An antibody facing this site on a GRAM domain-containing protein from Bacteroidota has a mixed surface to satisfy. Hydrophobic side chains lie among acids and lysines, so covering the former risks stripping water from the latter without offering a partner in return.

The target sequence: MSANIREKLEAEKIVKDEPAMWVDSASVMQNGRLILTSKHLVFMLNDAQNAAITIDLDTINAISNETVLVDSNIMSVTYLQYDNVKFSVLNYEDWEKAIEGQRIQPHI

The starting Fv: VH: QVQLQESGPGLVAPSQSLSITCTVSGFSLTSYDVNWVRQPPGKGLEWLGMIYENGYADYNSALKSRLSISKDNSKSQVFLKMNSLHTDDTARYYCARQKGSYFDYWGQGTTVTVSS VL: DIVLTQSPASLSASVGETVTITCRASGNLFGQLAWYQQKQGKSPQLLVYYASTLADGVPSRFSGSGSGTQYSLKINSLQPDDFGSYYCQHPNFDDPTFGGGTKLEIK

All structures and binding effects here came from computation, with nothing measured. Numbering is sequential along each chain. Antibody residues are marked heavy or light, and unmarked residues belong to the target.

Initially, heavy CDR-H2 lay against the helix bearing Glu7, Lys8 and Ala11, while the light loops covered neighbouring strand residues, including Ile53 and Thr54.

With heavy p.Tyr52Leu, the binder was expected to bind more tightly. The CDR-H2 tyrosine had rested against Ala11 and Glu12, whereas leucine met only Ala11. New hydrogen bonds joined heavy Asn54 to the Ala11 backbone, heavy Asp58 to Asn4, and light Asp1 to Asn50, so the smaller side chain may have let the interface settle. This mutant became the parent sequence.

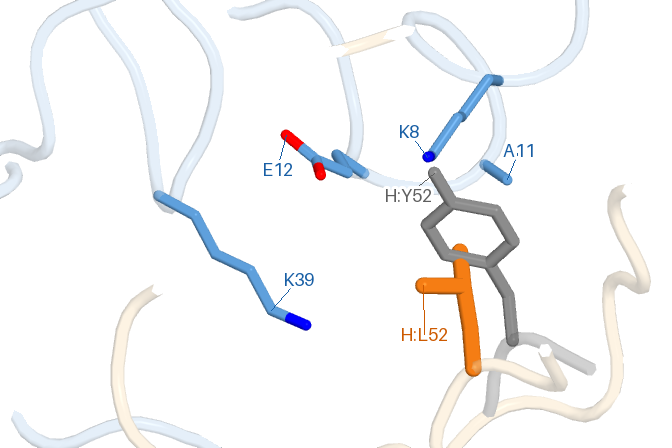
Heavy p.Tyr52Leu, with the old side chain gray, the new one orange, and target Lys8, Ala11, Glu12 and Lys39 blue. Here and below, any dashes link polar atoms that lie close in one sampled model; the discussion ignores those that don't recur across predictions.

Introduced into the parent sequence, light p.Gly31Lys produced no net change in predicted binding. Glycine at this CDR-L1 position had only grazed Leu80 and Asp83. Lysine lay against both and formed a salt bridge with Asp83, but the cost of desolvating and ordering it may have cancelled the benefit. The edit was set aside.

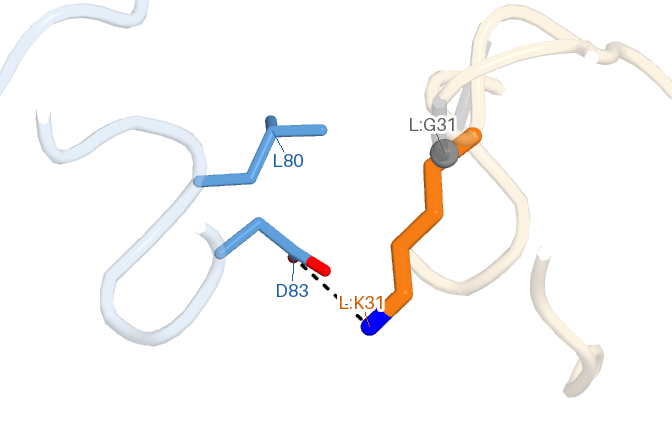
Light p.Gly31Lys beside target Leu80 and Asp83.

Carrying heavy p.Lys99Glu + light p.Gly31Lys + light p.Gln32Asn, the mutant was probably a stronger binder than the parent sequence, as modelled. Light Lys31 again paired with Asp83, light Asn32 kept glutamine's hydrogen bond to the Thr54 backbone, and heavy position 99 made no lasting contact either way. Since the lysine alone had been neutral, the shorter amide, the charge reversal or the combination presumably mattered. All three edits were carried forward.

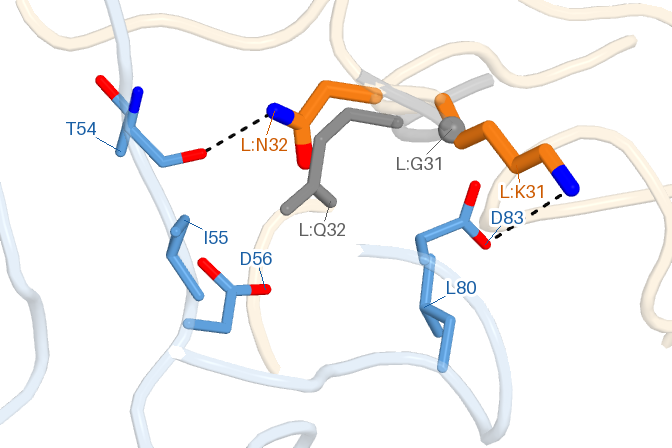
Light p.Gly31Lys + light p.Gln32Asn near target Thr54, Asp56, Leu80 and Asp83.

Swapping in light p.Asn32Asp was predicted to leave a far weaker binder, and the edit was dropped. The hydrogen bond to the Thr54 backbone disappeared, as did heavy Ser101's bond to Asp56 and light Tyr50's packing against it. Aspartate resembles asparagine in shape but cannot donate a side-chain hydrogen bond, and its charge probably sat badly near Asp56.

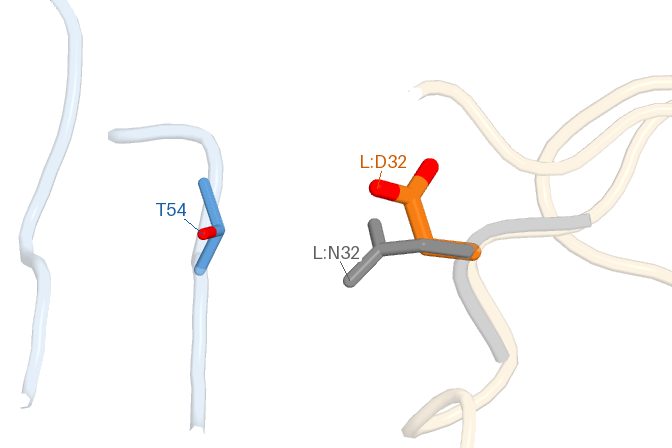
Light p.Asn32Asp beside target Thr54.

With heavy p.Tyr56Ser + heavy p.Ser101Arg + light p.Phe30Asp, the binder was expected to bind far less tightly. In the parent sequence, which was retained, heavy Tyr56 covered Glu7, Lys8 and Ala11, heavy Ser101 bonded to Asp56, and light Phe30 nestled against Trp22, Ile53 and Val85. The mutant could not be placed reliably. Removing two rings and offering an acid to a hydrophobic patch were plausible causes, but could not be separated from the added arginine.

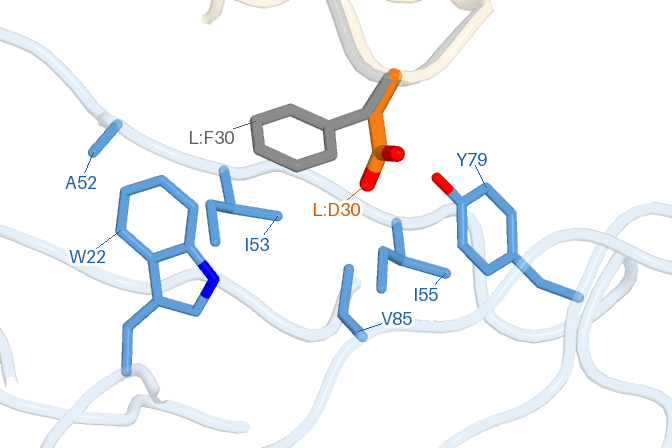
Light p.Phe30Asp, laid onto the earlier design's pose, near target Trp22, Ile53, Tyr79 and Val85.

Introduced into the parent sequence, heavy p.Thr30Ser + light p.Lys31Gly + light p.Asn32Gly produced a large loss in computed binding and was discarded. Heavy position 30 had no persistent contact before or after, while the light edits removed the Asp83 salt bridge and the Thr54 hydrogen bond. Consecutive glycines may also have loosened CDR-L1.

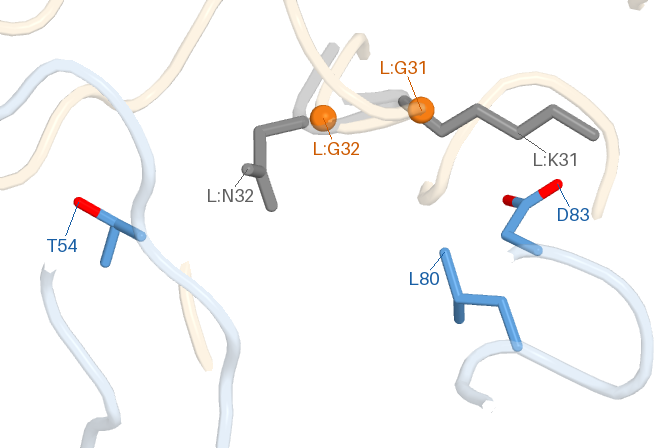
Light p.Lys31Gly + light p.Asn32Gly near target Thr54, Leu80 and Asp83.

Carrying heavy p.Ser101Tyr + light p.Phe93Tyr + light p.Asp94Ser, the mutant was predicted to bind much like the parent sequence. Heavy Tyr101 traded the Asp56 hydrogen bond for packing against His40, Thr54 and Asp56. In CDR-L3, light Tyr93 kept most of phenylalanine's contacts and added hydrogen bonds to Lys8, Leu9, Glu12 and Asn50, while light Ser94 bonded to Asn50 through its backbone. These bonds may merely have replaced bonds to water. None of the edits was kept.

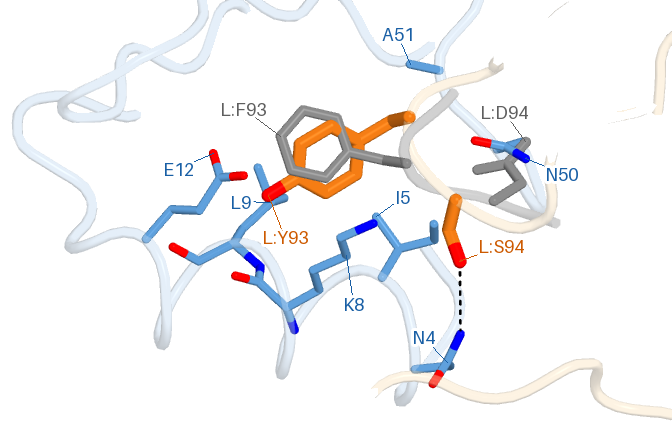
Light p.Phe93Tyr + light p.Asp94Ser near target Ile5, Lys8, Leu9, Glu12 and Asn50.

Swapping in heavy p.Asp58Ser + light p.Phe30Tyr + light p.Asn92Tyr left a much weaker predicted binder, which was not pursued. Heavy Asp58 had held Lys8 in a salt bridge and bonded to Asn4, light Phe30 had occupied the Trp22 patch, and light Asn92 had only brushed Lys8. No trustworthy arrangement emerged for the mutant, so the missing charge and the added bulk remained only suspects.

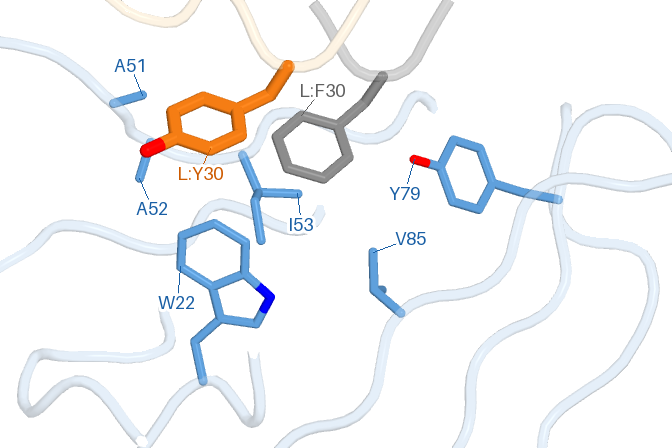
Light p.Phe30Tyr near target Trp22, Ile53, Tyr79 and Val85.

With heavy p.Tyr56Phe + heavy p.Gly100Lys + light p.Phe93Leu, the binder was expected to bind more tightly. Heavy Phe56 gave up a hydrogen bond to Glu7 but still covered the helix. In CDR-H3, heavy Lys100 formed a salt bridge with target Asp58, where glycine had made no regular contact. Light Leu93 kept Ile5 and His40, released Leu9, Glu12 and Val42, reached Thr54, and bonded to Lys8 through its own backbone. The new charge pair was an attractive explanation, though no mutant isolated it. All three edits entered the parent sequence.

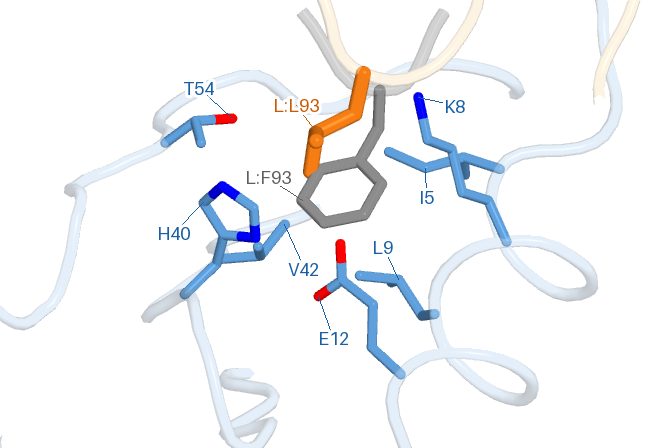
Light p.Phe93Leu among target Ile5, Lys8, Leu9, His40, Val42 and Thr54.

Introduced alone into the parent sequence, light p.Phe30Tyr produced a large loss in predicted binding and was rejected. Tyrosine kept Ile53 but lost Trp22, Val85 and the backbone hydrogen bond to Tyr79, while light Leu93 slipped off Ile5. The patch apparently had no room or polar partner for even one extra hydroxyl.

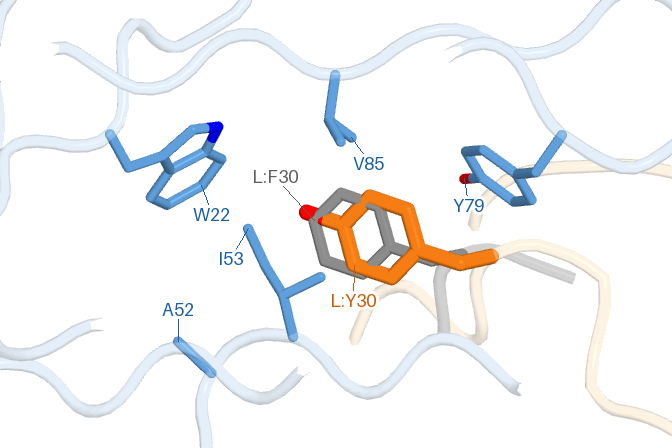
Light p.Phe30Tyr beside target Trp22, Ala52, Ile53, Tyr79 and Val85.

Carrying light p.Lys31Asn, the mutant was modelled as a far weaker binder than the parent sequence. Asparagine hydrogen-bonded to Asp83 but lost the salt bridge and the Leu80 packing. The links from heavy Lys100 to target Asp58 and from light Phe30 to Tyr79 also went. Lysine was retained: although neutral when first tried, it seemed in this background to support contacts beyond its own.

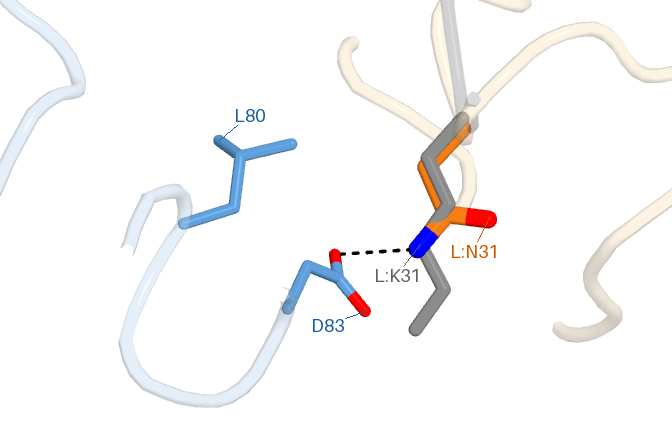
Light p.Lys31Asn beside target Leu80 and Asp83.

Swapping in heavy p.Phe56Tyr + light p.Asn32Gln + light p.Leu93Phe was expected to leave a weaker binder, so these reversions were not adopted. Heavy Tyr56 covered the helix without regaining its Glu7 bond, and light Gln32 failed to bond to Thr54. Light Phe93 touched more of the target than leucine had, and Asn50 exchanged its contact with light Asp94 for a hydrogen bond to light Asp1. The missing Thr54 bond was a reasonable, unproven explanation.

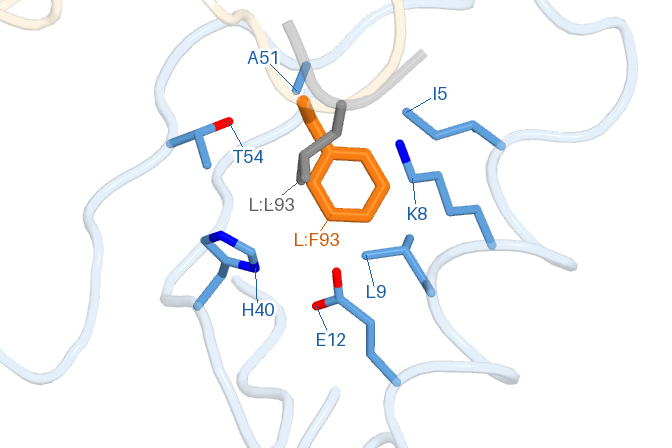
Light p.Leu93Phe among target Ile5, Lys8, Leu9, Glu12, His40 and Thr54.

With light p.Lys31Arg, the binder was predicted to bind less tightly, and lysine stayed. Arginine preserved the Asp83 salt bridge but no longer lay against Leu80, and light Asp94 lost touch with Asn50. Charge alone therefore seemed insufficient, with lysine's slimmer chain perhaps fitting better along the leucine.

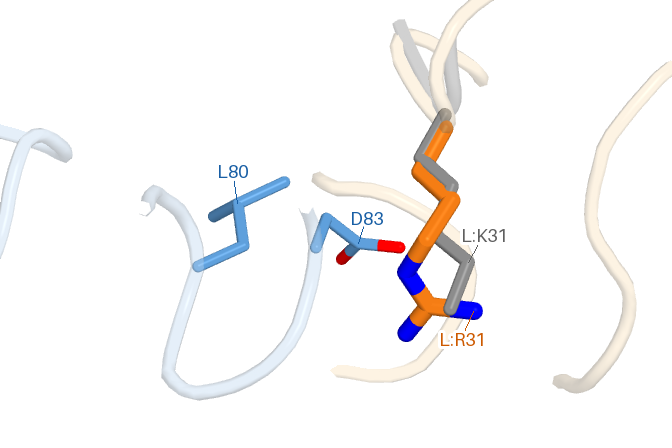
Light p.Lys31Arg beside target Leu80 and Asp83.

Introduced into the parent sequence, light p.Leu93Ile produced essentially no change in computed binding. Isoleucine kept Ile5, His40 and the backbone bond to Lys8, and exchanged packing against Thr54 for Lys8 and Leu9. This spot appeared to accept either branching pattern, and leucine remained.

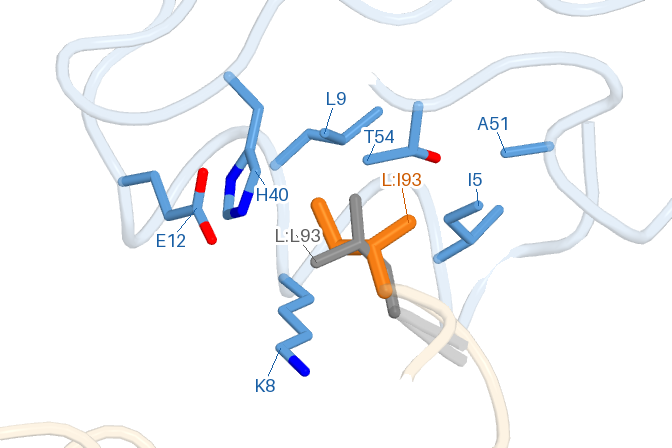
Light p.Leu93Ile among target Ile5, Lys8, Leu9, His40 and Thr54.

Carrying heavy p.Leu52Glu + light p.Asn28Asp + light p.Leu93Phe, the mutant was predicted to be a much weaker binder than the parent sequence, which stood. Heavy Leu52 had only skimmed Ala11 and Lys39, but glutamate brought a negative charge close to Glu12. Light Asp28 lost a marginal contact with Ala52, and light Phe93 spread along the helix while leaving Thr54. Repulsion was a likely contributor, although the glutamate was never tested alone.

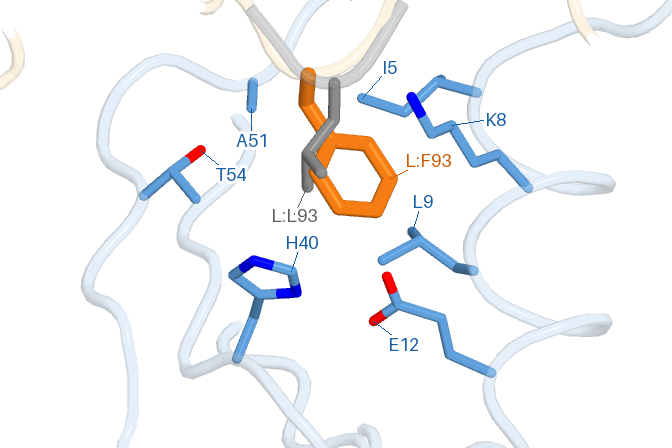
Light p.Leu93Phe near target Ile5, Lys8, Leu9, Glu12 and His40.

Swapping in heavy p.Phe56Trp + light p.Phe30Ile + light p.Asp94Tyr left a far weaker predicted binder, and the edits were discarded. They altered the residues facing the Glu7 helix, the Trp22 patch and Asn50 all at once. A shape mismatch was plausible, but the modelled complex was too uncertain for its contacts to explain the loss.

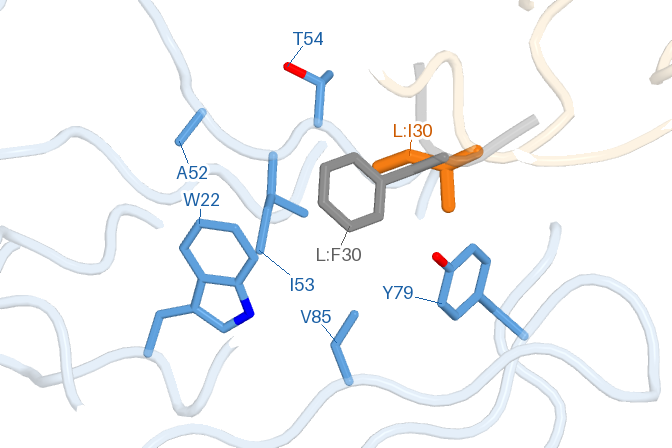
Light p.Phe30Ile near target Trp22, Ile53, Tyr79 and Val85.

The best design overall, predicted to bind far better than the start, carried heavy p.Tyr52Leu + p.Tyr56Phe + p.Lys99Glu + p.Gly100Lys and light p.Gly31Lys + p.Gln32Asn + p.Phe93Leu. Its interface was modelled with confidence.

Its sequence: VH: QVQLQESGPGLVAPSQSLSITCTVSGFSLTSYDVNWVRQPPGKGLEWLGMILENGFADYNSALKSRLSISKDNSKSQVFLKMNSLHTDDTARYYCARQEKSYFDYWGQGTTVTVSS VL: DIVLTQSPASLSASVGETVTITCRASGNLFKNLAWYQQKQGKSPQLLVYYASTLADGVPSRFSGSGSGTQYSLKINSLQPDDFGSYYCQHPNLDDPTFGGGTKLEIK

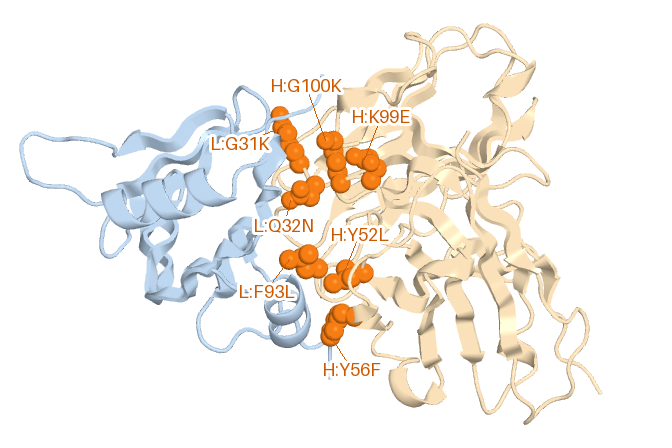
The whole final complex, with the target pale blue, the binder pale orange, and side chains that differ from the start as orange spheres.

For this target, the predictions most clearly favored a precise CDR-L1: light Phe30 against Trp22, Ile53 and Val85, light Lys31 reaching across Leu80 to Asp83, and light Asn32 as a short, neutral donor to the Thr54 backbone. Light position 93 was more forgiving, with leucine or isoleucine serving against Ile5 and His40. On the heavy chain, leucine was preferred to tyrosine at 52, and the best design kept an aromatic ring at 56 over the helix.

Complementary polar groups surrounded these contacts, although their individual worth was not isolated. Heavy Asp33 paired with Lys39, heavy Asp58 with Lys8, and heavy Lys100 with target Asp58, while heavy Ser101 and light Tyr50 both bonded to Asp56. The predictions argued against a hydroxyl at light 30, asparagine or arginine at light 31, and an acid at light 32 or, less certainly, at light 30 and heavy 52.